# Editing a minibinder against Corynebacterium Cas6

The target is the type I-E CRISPR-associated protein Cas6/Cse3/CasE from Corynebacterium.

Target sequence: MSVEVHLSKIPAHSLLSGNNDHARHAWDINSPTFRHRAVMSLFGALSGKSVRKEANILFRLDTLPGQAPFFLVQSSVAPENIDKFDGALTKHITLPELQHGTTVSFRITVNAVKRRTVESGGKKRVQVTPVPIEIDEDSDDTTVYSQNLEMWLSNKLAGALHGVEITNHVREVLQDAPRTKSGMTLQLDTIDGIGIVESPEKLGTFLLEGVGREKAYGCGFLTVRALS

Starting binder sequence: MTEKERLVEAFENVKRALAALKPKAGTGEEVEVETVKGKKYRLKATEEIYRKYRRKFQKVLREIREAFGPPDAEVWEQ

The two are predicted to dock like this:
Amino acid sequence: MSVEVHLSKIPAHSLLSGNNDHARHAWDINSPTFRHRAVMSLFGALSGKSVRKEANILFRLDTLPGQAPFFLVQSSVAPENIDKFDGALTKHITLPELQHGTTVSFRITVNAVKRRTVESGGKKRVQVTPVPIEIDEDSDDTTVYSQNLEMWLSNKLAGALHGVEITNHVREVLQDAPRTKSGMTLQLDTIDGIGIVESPEKLGTFLLEGVGREKAYGCGFLTVRALS
Amino acid sequence: MTEKERLVEAFENVKRALAALKPKAGTGEEVEVETVKGKKYRLKATEEIYRKYRRKFQKVLREIREAFGPPDAEVWEQ
């Protein structure tokens, strides 16, 4: 059974300015909370965490050569407010149905961090550190085989894709304005790569539901393109 | 054969060569490699040859990225 979704492309400035019109403090593109709010505004009556998950809303901030940055938004429900954003496009697509062994290129934005619970003086806290980008292959140190970004991502995509090779990587940190009570900070890793389809069914689940944490803030949206 | 098709073939062939070389890299043993079109050839699994094929692989990955563009480029042309 093929899976159909809505795919929308909204110039970043249009989406953000359309959500910033009234006299209040200005949000910017580097606020993860504002990105979430701006994307959810496309869906009107749909609000709250469980509604996003049920509608399979995934997004990221994307770039293509010769184009201004844009939000790419995938959803199981049609956006209701798309026409008020200048330059916005939407269409209904069928998610790729790719056979085992197909070579694909992919893009995904992920929160590539290691989370460890540490105890000091009987108190528990979660330590969050970035996944390192590379491990020196010539090193005598054998203790860190699952630690570099490529191995980390391969584990996240396991079952759907294998043979993962990263071809481009951009790491950035988003941060809510200092005046917000929560002051959220979020590391994003936008990765282009090449992989080979292992399970078409598991890949289909990843394409629809997303991969990993922080989907509400623009992570986990996997897109693929057959190279063969 | 288009340039894009040639690049994907090169990617697959170099990946096959690396898969054969990696377990025996540095030993100097001969490994047999079969291309996607069925051509068979042999390589000595020296450290130098393994590193040469690693560099070839990195070049091909870059060329594919340049030739195909970002993965999302095609979505809006359908």
């Amino acid at each position: 059974m093929s899976v159909e979704v809505h795919l929308s492309k909204i110039p970043a400035h249009s989406l953000l300015s359309g959500n910033n019109d009234h006299a209040r403090h200005a949000w910017d593109i580097n606020s993860p909370t504002f990105r979430h709010r701006a994307v959810m505004s496309l869906f009107g009556a749909l609000s709250g965490k469980s509604v996003r998950k049920e509608a399979n809303i995934l997004f990221r901030l994307d770039t293509l050569p010769g184009q201004a940055p844009f939000f790419l938004v995938q959803s199981s429900v049609a956006p209701e407010n798309i026409d008020k954003f200048d330059g916005a496009l939407t269409k209904h697509i069928t998610l790729p149905e790719l056979q085992h062994g197909t070579t694909v290129s992919f893009r995904i934005t992920v929160n590539a961090v290691k989370r460890r619970t540490v105890e000091s003086g009987g108190k528990k806290r979660v330590q969050v550190t970035p996944v390192p980008i590379e491990i020196d292959e010539d090193s005598d140190d054998t203790t860190v085989y699952s630690q570099n970004l490529e191995m980390w991502l391969s584990n996240k995509l396991a079952g759907a894709l294998h043979g993962v090779e990263i071809t481009n990587h951009v790491r950035e940190v988003l941060q809510d304005a200092p005046r917000t009570k929560s002051g959220m900070t979020l590391q994003l890793d936008t990765i282009d790569g090449i992989g080979i389809v292992e399970s078409p069914e598991k890949l289909g689940t990843f394409l629809l539901e997303g991969v990993g944490r922080e989907k509400a803030y623009g992570c986990g949206f996997l897109t693929v393109r057959a190279l063969s | 054969m288009t340039e894009k098709e040639r690049l994907v073939e090169a990617f697959e062939n170099v990946k096959r060569a690396l898969a054969a070389l990696k377990p025996k890299a540095g030993t100097g043993e001969e490994v047999e490699v079969e291309t996607v079109k069925g051509k068979k050839y042999r390589l000595k699994a020296t450290e130098e040859i393994y590193r040469k094929y690693r560099r070839k692989f990195q070049k091909v990955l870059r060329e594919i990225r340049e030739a195909f563009g970002p993965p999302d480029a095609e979505v809006w042309e359908q």

All structures and effects described here come from comparing computed models, and none is measured.

## The C-terminal tail and helix 2

Is the E47K/D72E mutant predicted to improve on the starting binder?

Prediction: Yes, a large improvement, and it becomes the parent sequence. In the binder's tail, Glu72 keeps aspartate's salt bridge to target Arg60 and hydrogen bond to Thr223, and its longer side chain also reaches target Leu72. Binder position 47, in helix 2, makes no stable contact before or after. The edits arrive together, so neither can take the credit.

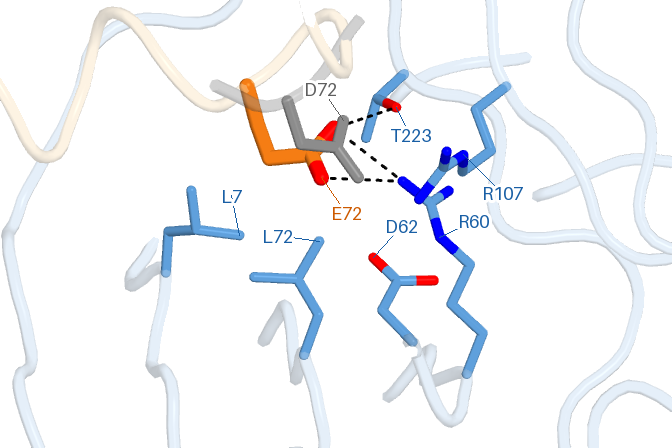
D72E, with the old side chain in gray, the new one in orange, and target residues including Arg60, Leu72 and Thr223 in blue. Only one of the repeated predictions is pictured each time, with dashes for its possible hydrogen bonds; the text counts only contacts that most of the models share.

How is L61Q/W76E expected to change binding?

Prediction: It erodes binding severely, and the parent sequence stays. Binder Leu61 rests on target Thr167, while the tail's Trp76 covers target Leu7, Ser8, Lys9 and Leu89. The mutant cannot be placed reliably, plausibly because polar side chains replace two hydrophobic contacts.

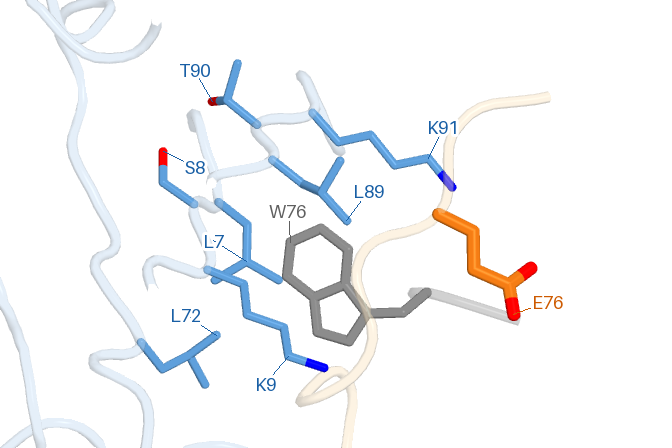
W76E beside target Leu7, Ser8, Lys9 and Leu89.

Does F57M/E72D make the modelled binder less effective?

Prediction: No, more effective, and both edits carry forward. Met57 in helix 2 lies against target Glu165, as phenylalanine does. The restored Asp72 pairs with both Arg60 and Arg107 of the target. The binder also shifts, bringing its Val8 and Phe11 onto target Thr103, so the benefit may be spread across the interface.

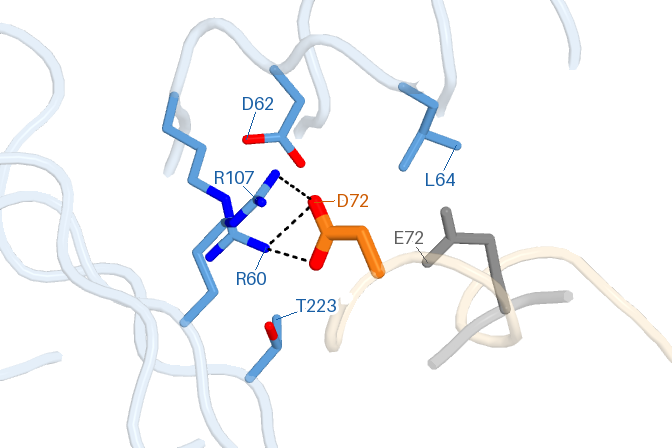
E72D near target Arg60, Asp62 and Arg107, with the old binder laid onto the new pose.

## The helical face

Should F68L be considered a predicted gain-of-binding mutant?

Prediction: No, it loses binding and is set aside. Binder Phe68, at the end of helix 2, leans on target Leu227 and makes a backbone hydrogen bond to Arg225. Leucine loses that bond and only grazes Leu227, suggesting that hydrophobicity alone is not enough here.

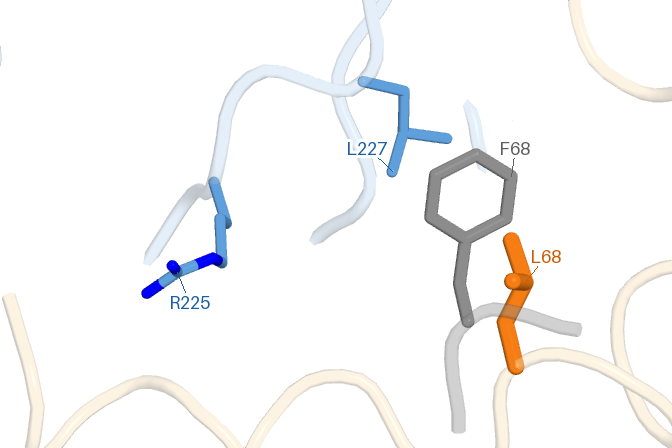
F68L beside target Arg225 and Leu227.

Is F11M/I64S predicted to be an improvement on the parent sequence?

Prediction: No, a large step backward, and neither edit is kept. Binder Phe11, in helix 1, spans target Thr103, Glu165, Ile194 and Ile196, and binder Ile64 joins it on Ile194. No dependable pose emerges for the mutant. Losing the ring while adding a small polar residue probably undermines this hydrophobic cluster.

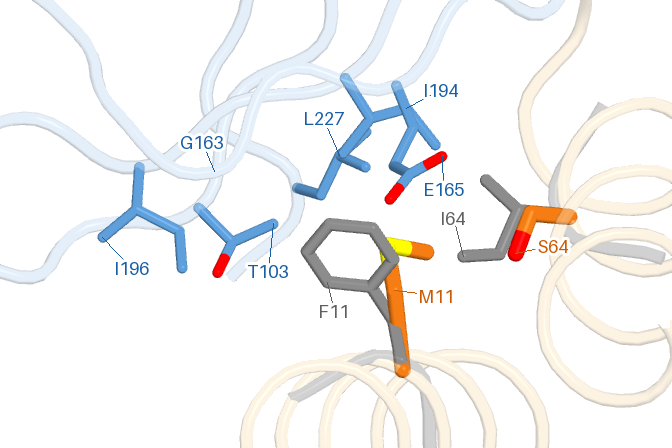
F11M and I64S near target Thr103, Ile194 and Ile196, with the mutant laid onto the earlier pose.

What is K15R/F68D computed to do to binding?

Prediction: It leaves binding about as is, so the parent sequence stands. In helix 1, Arg15 gives up lysine's salt bridge to target Glu165 and touches Ile196 instead. Binder Asp68 still meets target Leu227 and adds a salt bridge to Arg225 and a hydrogen bond to Ser105. Gains and losses may cancel.

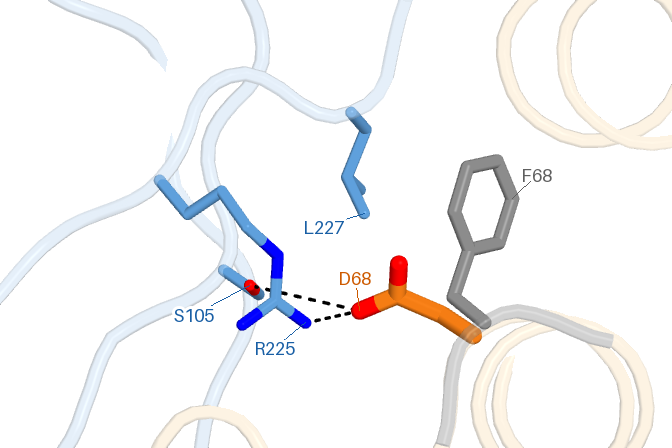
F68D with target Ser105, Arg225 and Leu227.

Is I64A/G69A expected to render the binder less effective?

Prediction: No, about equally effective, and it is not adopted. Binder Ala64 hardly reaches target Ile194, while Ala69, just past helix 2, preserves glycine's backbone hydrogen bond to target Arg225. Isoleucine's bulk seems dispensable in this pairing, perhaps helped by new contacts such as binder Arg65 on target Thr167.

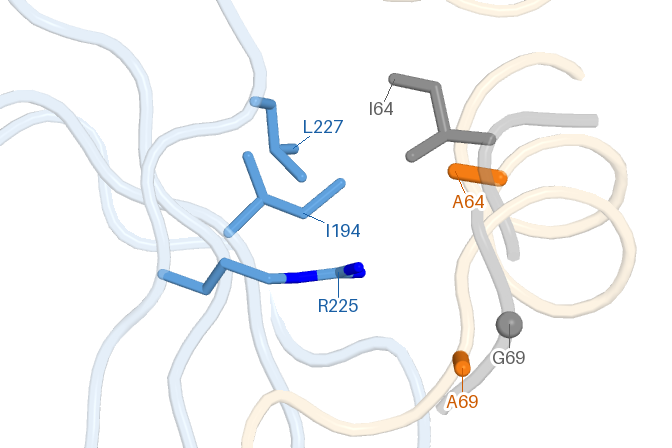
I64A and G69A near target Ile194, Arg225 and Leu227.

## Tail and helices against the target's strands

Should P71I/W76F count as a gain-of-binding mutant in the model?

Prediction: No, it loses binding and is dropped. In the tail, Ile71 trades proline's contacts with target Ser105 and Asp192 for Arg107, Val224 and Arg225. Binder Phe76 retains most of tryptophan's neighbors but loses target Thr90 and a backbone hydrogen bond to Lys91. Either edit could be responsible.

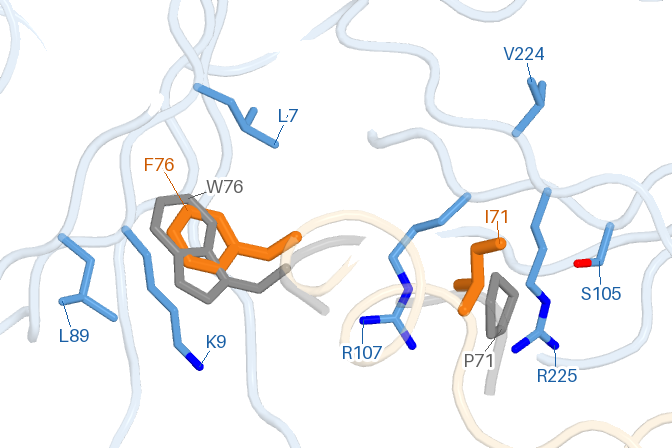
W76F and P71I with target Leu7, Lys9, Leu89, Ser105 and Arg107.

Does V8Y come out as a predicted improvement on the parent sequence?

Prediction: No, a major step backward, so valine stays. Binder Val8, in helix 1, fits against target Thr103 and Leu227. With tyrosine there, the binder finds no convincing placement, suggesting that the site cannot accommodate a large ring.

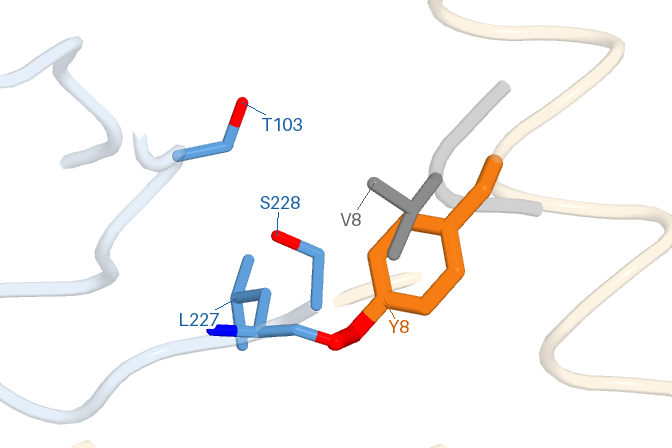
V8Y beside target Thr103, Leu227 and Ser228.

How does M57R/V75R alter modelled binding?

Prediction: It erodes binding sharply and is discarded. Binder Arg57 turns methionine's contact with target Glu165 into a salt bridge, but Arg75 in the tail loses even valine's light touch on the target. Binder Phe11 also leaves target Thr103 and Ile196. The new charge pair apparently cannot make up for the lost packing.

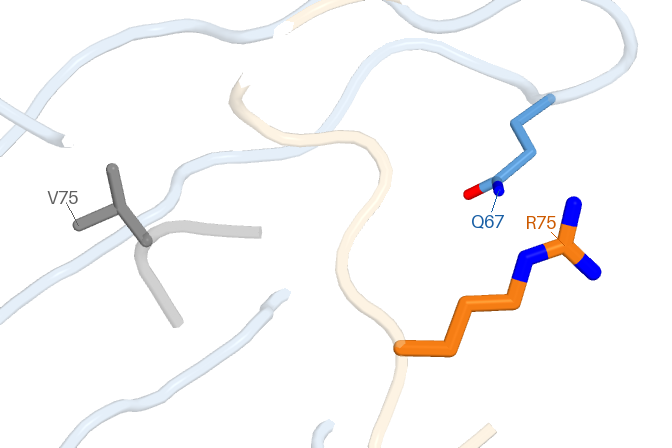
V75R and target Gln67, with the old binder laid onto the new pose.

Is V75L predicted to make the binder less effective?

Prediction: No, more effective, and this mutant becomes the parent sequence. Binder Val75 only brushes target Leu7, Leu72, Lys91 and Thr223. Leucine settles against Leu72 and makes a backbone hydrogen bond to Lys91. Its extra hydrophobic reach likely seats the tail more snugly.

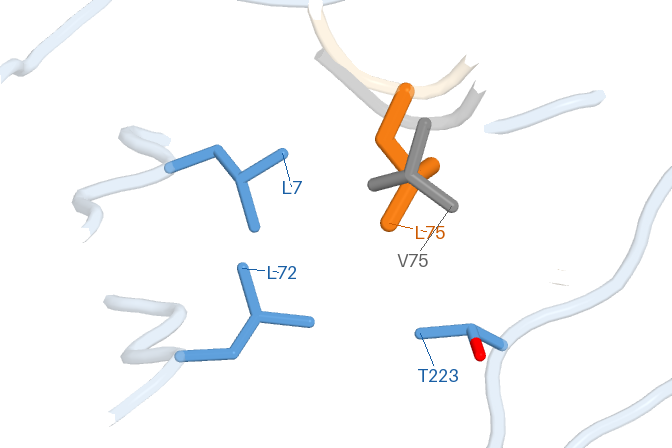
V75L among target Leu7, Leu72 and Thr223.

Should P71Y/W76D be expected to gain binding?

Prediction: No, it loses binding and is not kept. Binder Tyr71 holds most of proline's contacts and adds hydrogen bonds to target Thr223 and the Val224 backbone. Binder Asp76, however, abandons tryptophan's broad patch and only skims target Lys91. That loss may outweigh the new bonds, though removing proline could also cost something.

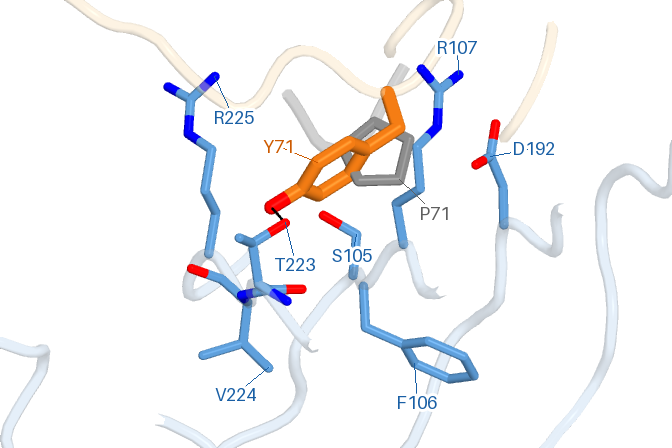
P71Y with target Ser105, Phe106, Arg107, Thr223 and Val224.

Is W76F/Q78E computed to improve on the parent sequence?

Prediction: No, roughly equal, and the parent sequence remains. Like tryptophan, binder Phe76 covers target Leu7, Ser8, Lys9, Leu89 and Lys91, so a smaller aromatic ring appears adequate. The binder's terminal residue 78 scarcely meets Lys91 as either glutamine or glutamate.

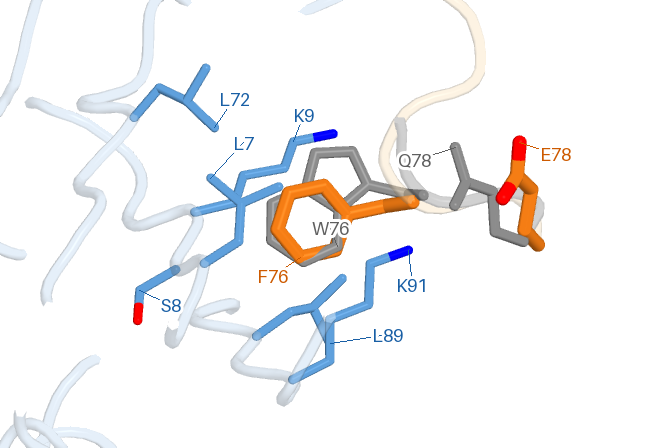
W76F and Q78E near target Leu7, Lys9, Leu89 and Lys91.

## The rim and center of the interface

What effect is R54E/E77L predicted to have on binding?

Prediction: Binding stays much the same, and neither edit carries forward. Glu54 in helix 2 forfeits arginine's salt bridge to target Glu165, and Leu77 in the tail loses a faint contact with target Lys91. Both interactions seem to contribute little.

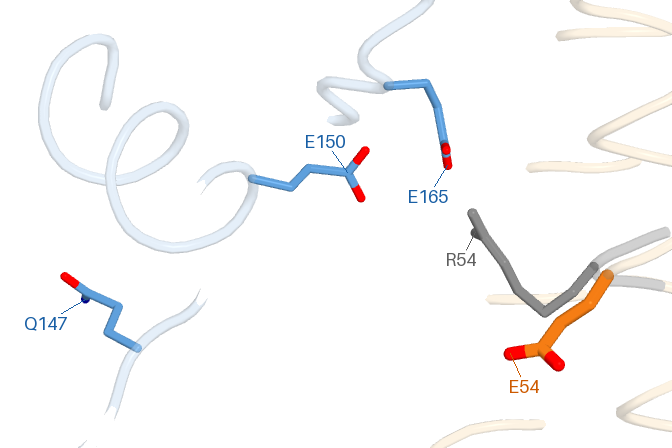
R54E with target Gln147, Glu150 and Glu165.

Does F11I/A73R render the binder less effective in the model?

Prediction: Yes, far less effective, and it is set aside. Binder Ile11 keeps target Ile194 but loses Thr103, Glu165 and Ile196. Tail position 73 only grazes target Leu64 either way, although neighboring Asp72 loses its salt bridge to target Arg107. The missing ring is a likely cause, but the added arginine may contribute.

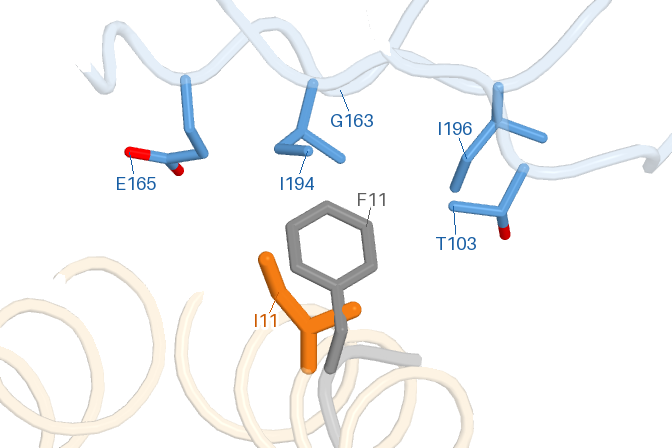
F11I beside target Thr103, Glu165, Ile194 and Ile196.

Does P71L qualify as a predicted gain-of-binding mutant?

Prediction: No, it loses binding, so proline stays. Binder Leu71 keeps target Ser105 and Phe106 but exchanges Arg107 and Asp192 for Thr223, Val224 and Arg225. Binder Phe68 and Pro70 lose contacts too. This single edit suggests that proline's rigid ring shapes the start of the tail.

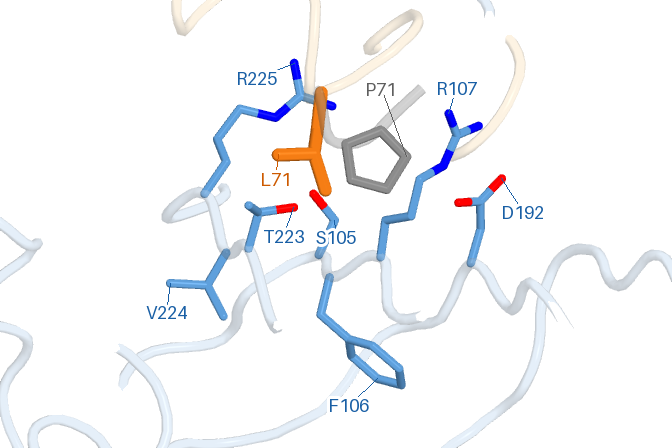
P71L among target Ser105, Phe106, Arg107, Asp192 and Arg225.

Is Q58R expected to be an improvement on the parent sequence?

Prediction: No, about equal, and glutamine is retained. Neither side chain at this helix 2 position holds a lasting contact with the target, which probably explains why the added charge matters so little.

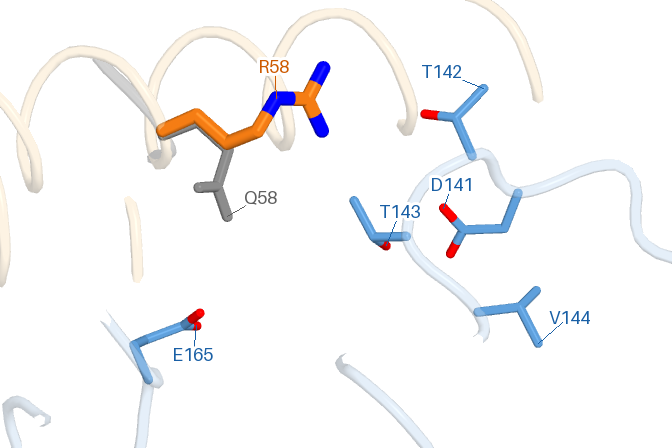
Q58R with target Asp141, Thr143, Val144 and Glu165.

How is P71V/L75R predicted to change binding?

Prediction: It erodes binding, and the parent sequence stands. Binder Val71 loses target Asp192 while picking up Thr223 and Val224. Binder Arg75 keeps the backbone hydrogen bond to target Lys91 but moves from Leu72 to Leu7. Lost rigidity and a charge on a hydrophobic patch may both play a part.

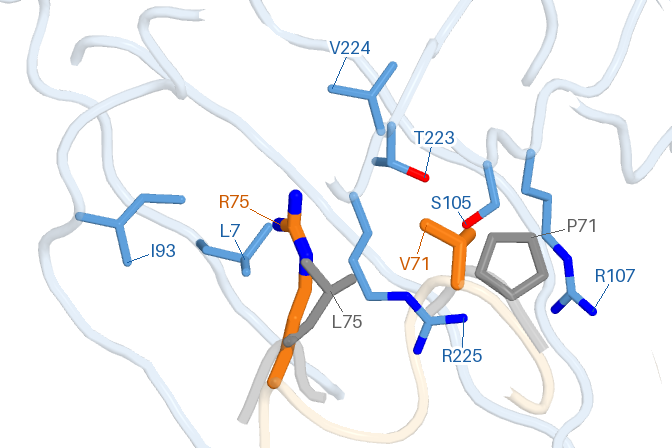
P71V and L75R near target Leu7, Ser105, Arg107 and Thr223.

## The whole interface

The best design overall is the V75L mutant, which differs from the start by E47K, F57M and V75L. It is predicted to bind far better than the starting binder, and its confidently modelled interface includes a salt bridge from binder Lys47 to target Asp138.

Final binder sequence: MTEKERLVEAFENVKRALAALKPKAGTGEEVEVETVKGKKYRLKATKEIYRKYRRKMQKVLREIREAFGPPDAELWEQ

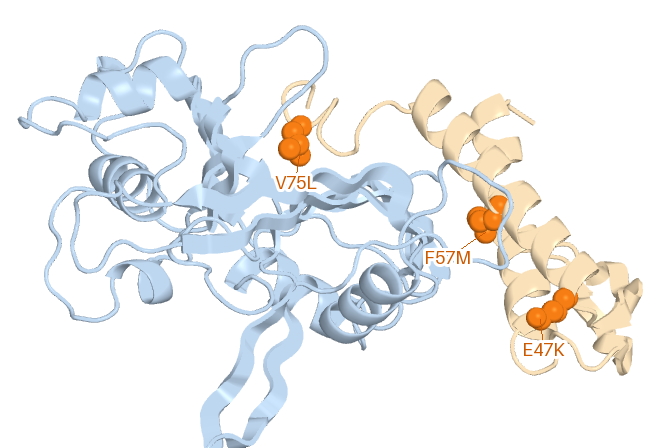
The final complex, with the target in pale blue, the binder in pale orange, and side chains that differ from the start as orange spheres.

What does this target want from a binder?

On the helices, the predictions favor a compact Val8 against target Thr103 and Leu227, and an aromatic Phe11 across target Ile194 and Ile196. Binder position 68 does better with phenylalanine than leucine, though aspartate is tolerated alongside K15R. Binder positions 54, 58, 77 and 78 appear permissive.

In the tail, they favor a rigid Pro71, an acidic residue at 72 facing target Arg60, leucine at 75 to reach target Leu72, and an aromatic ring at 76 over target Leu7 and Leu89. They argue against tyrosine at binder position 8 and against replacing Pro71. On the evidence of paired edits only, they also discourage removing the ring at 11, arginine at 75 and an acidic side chain at 76.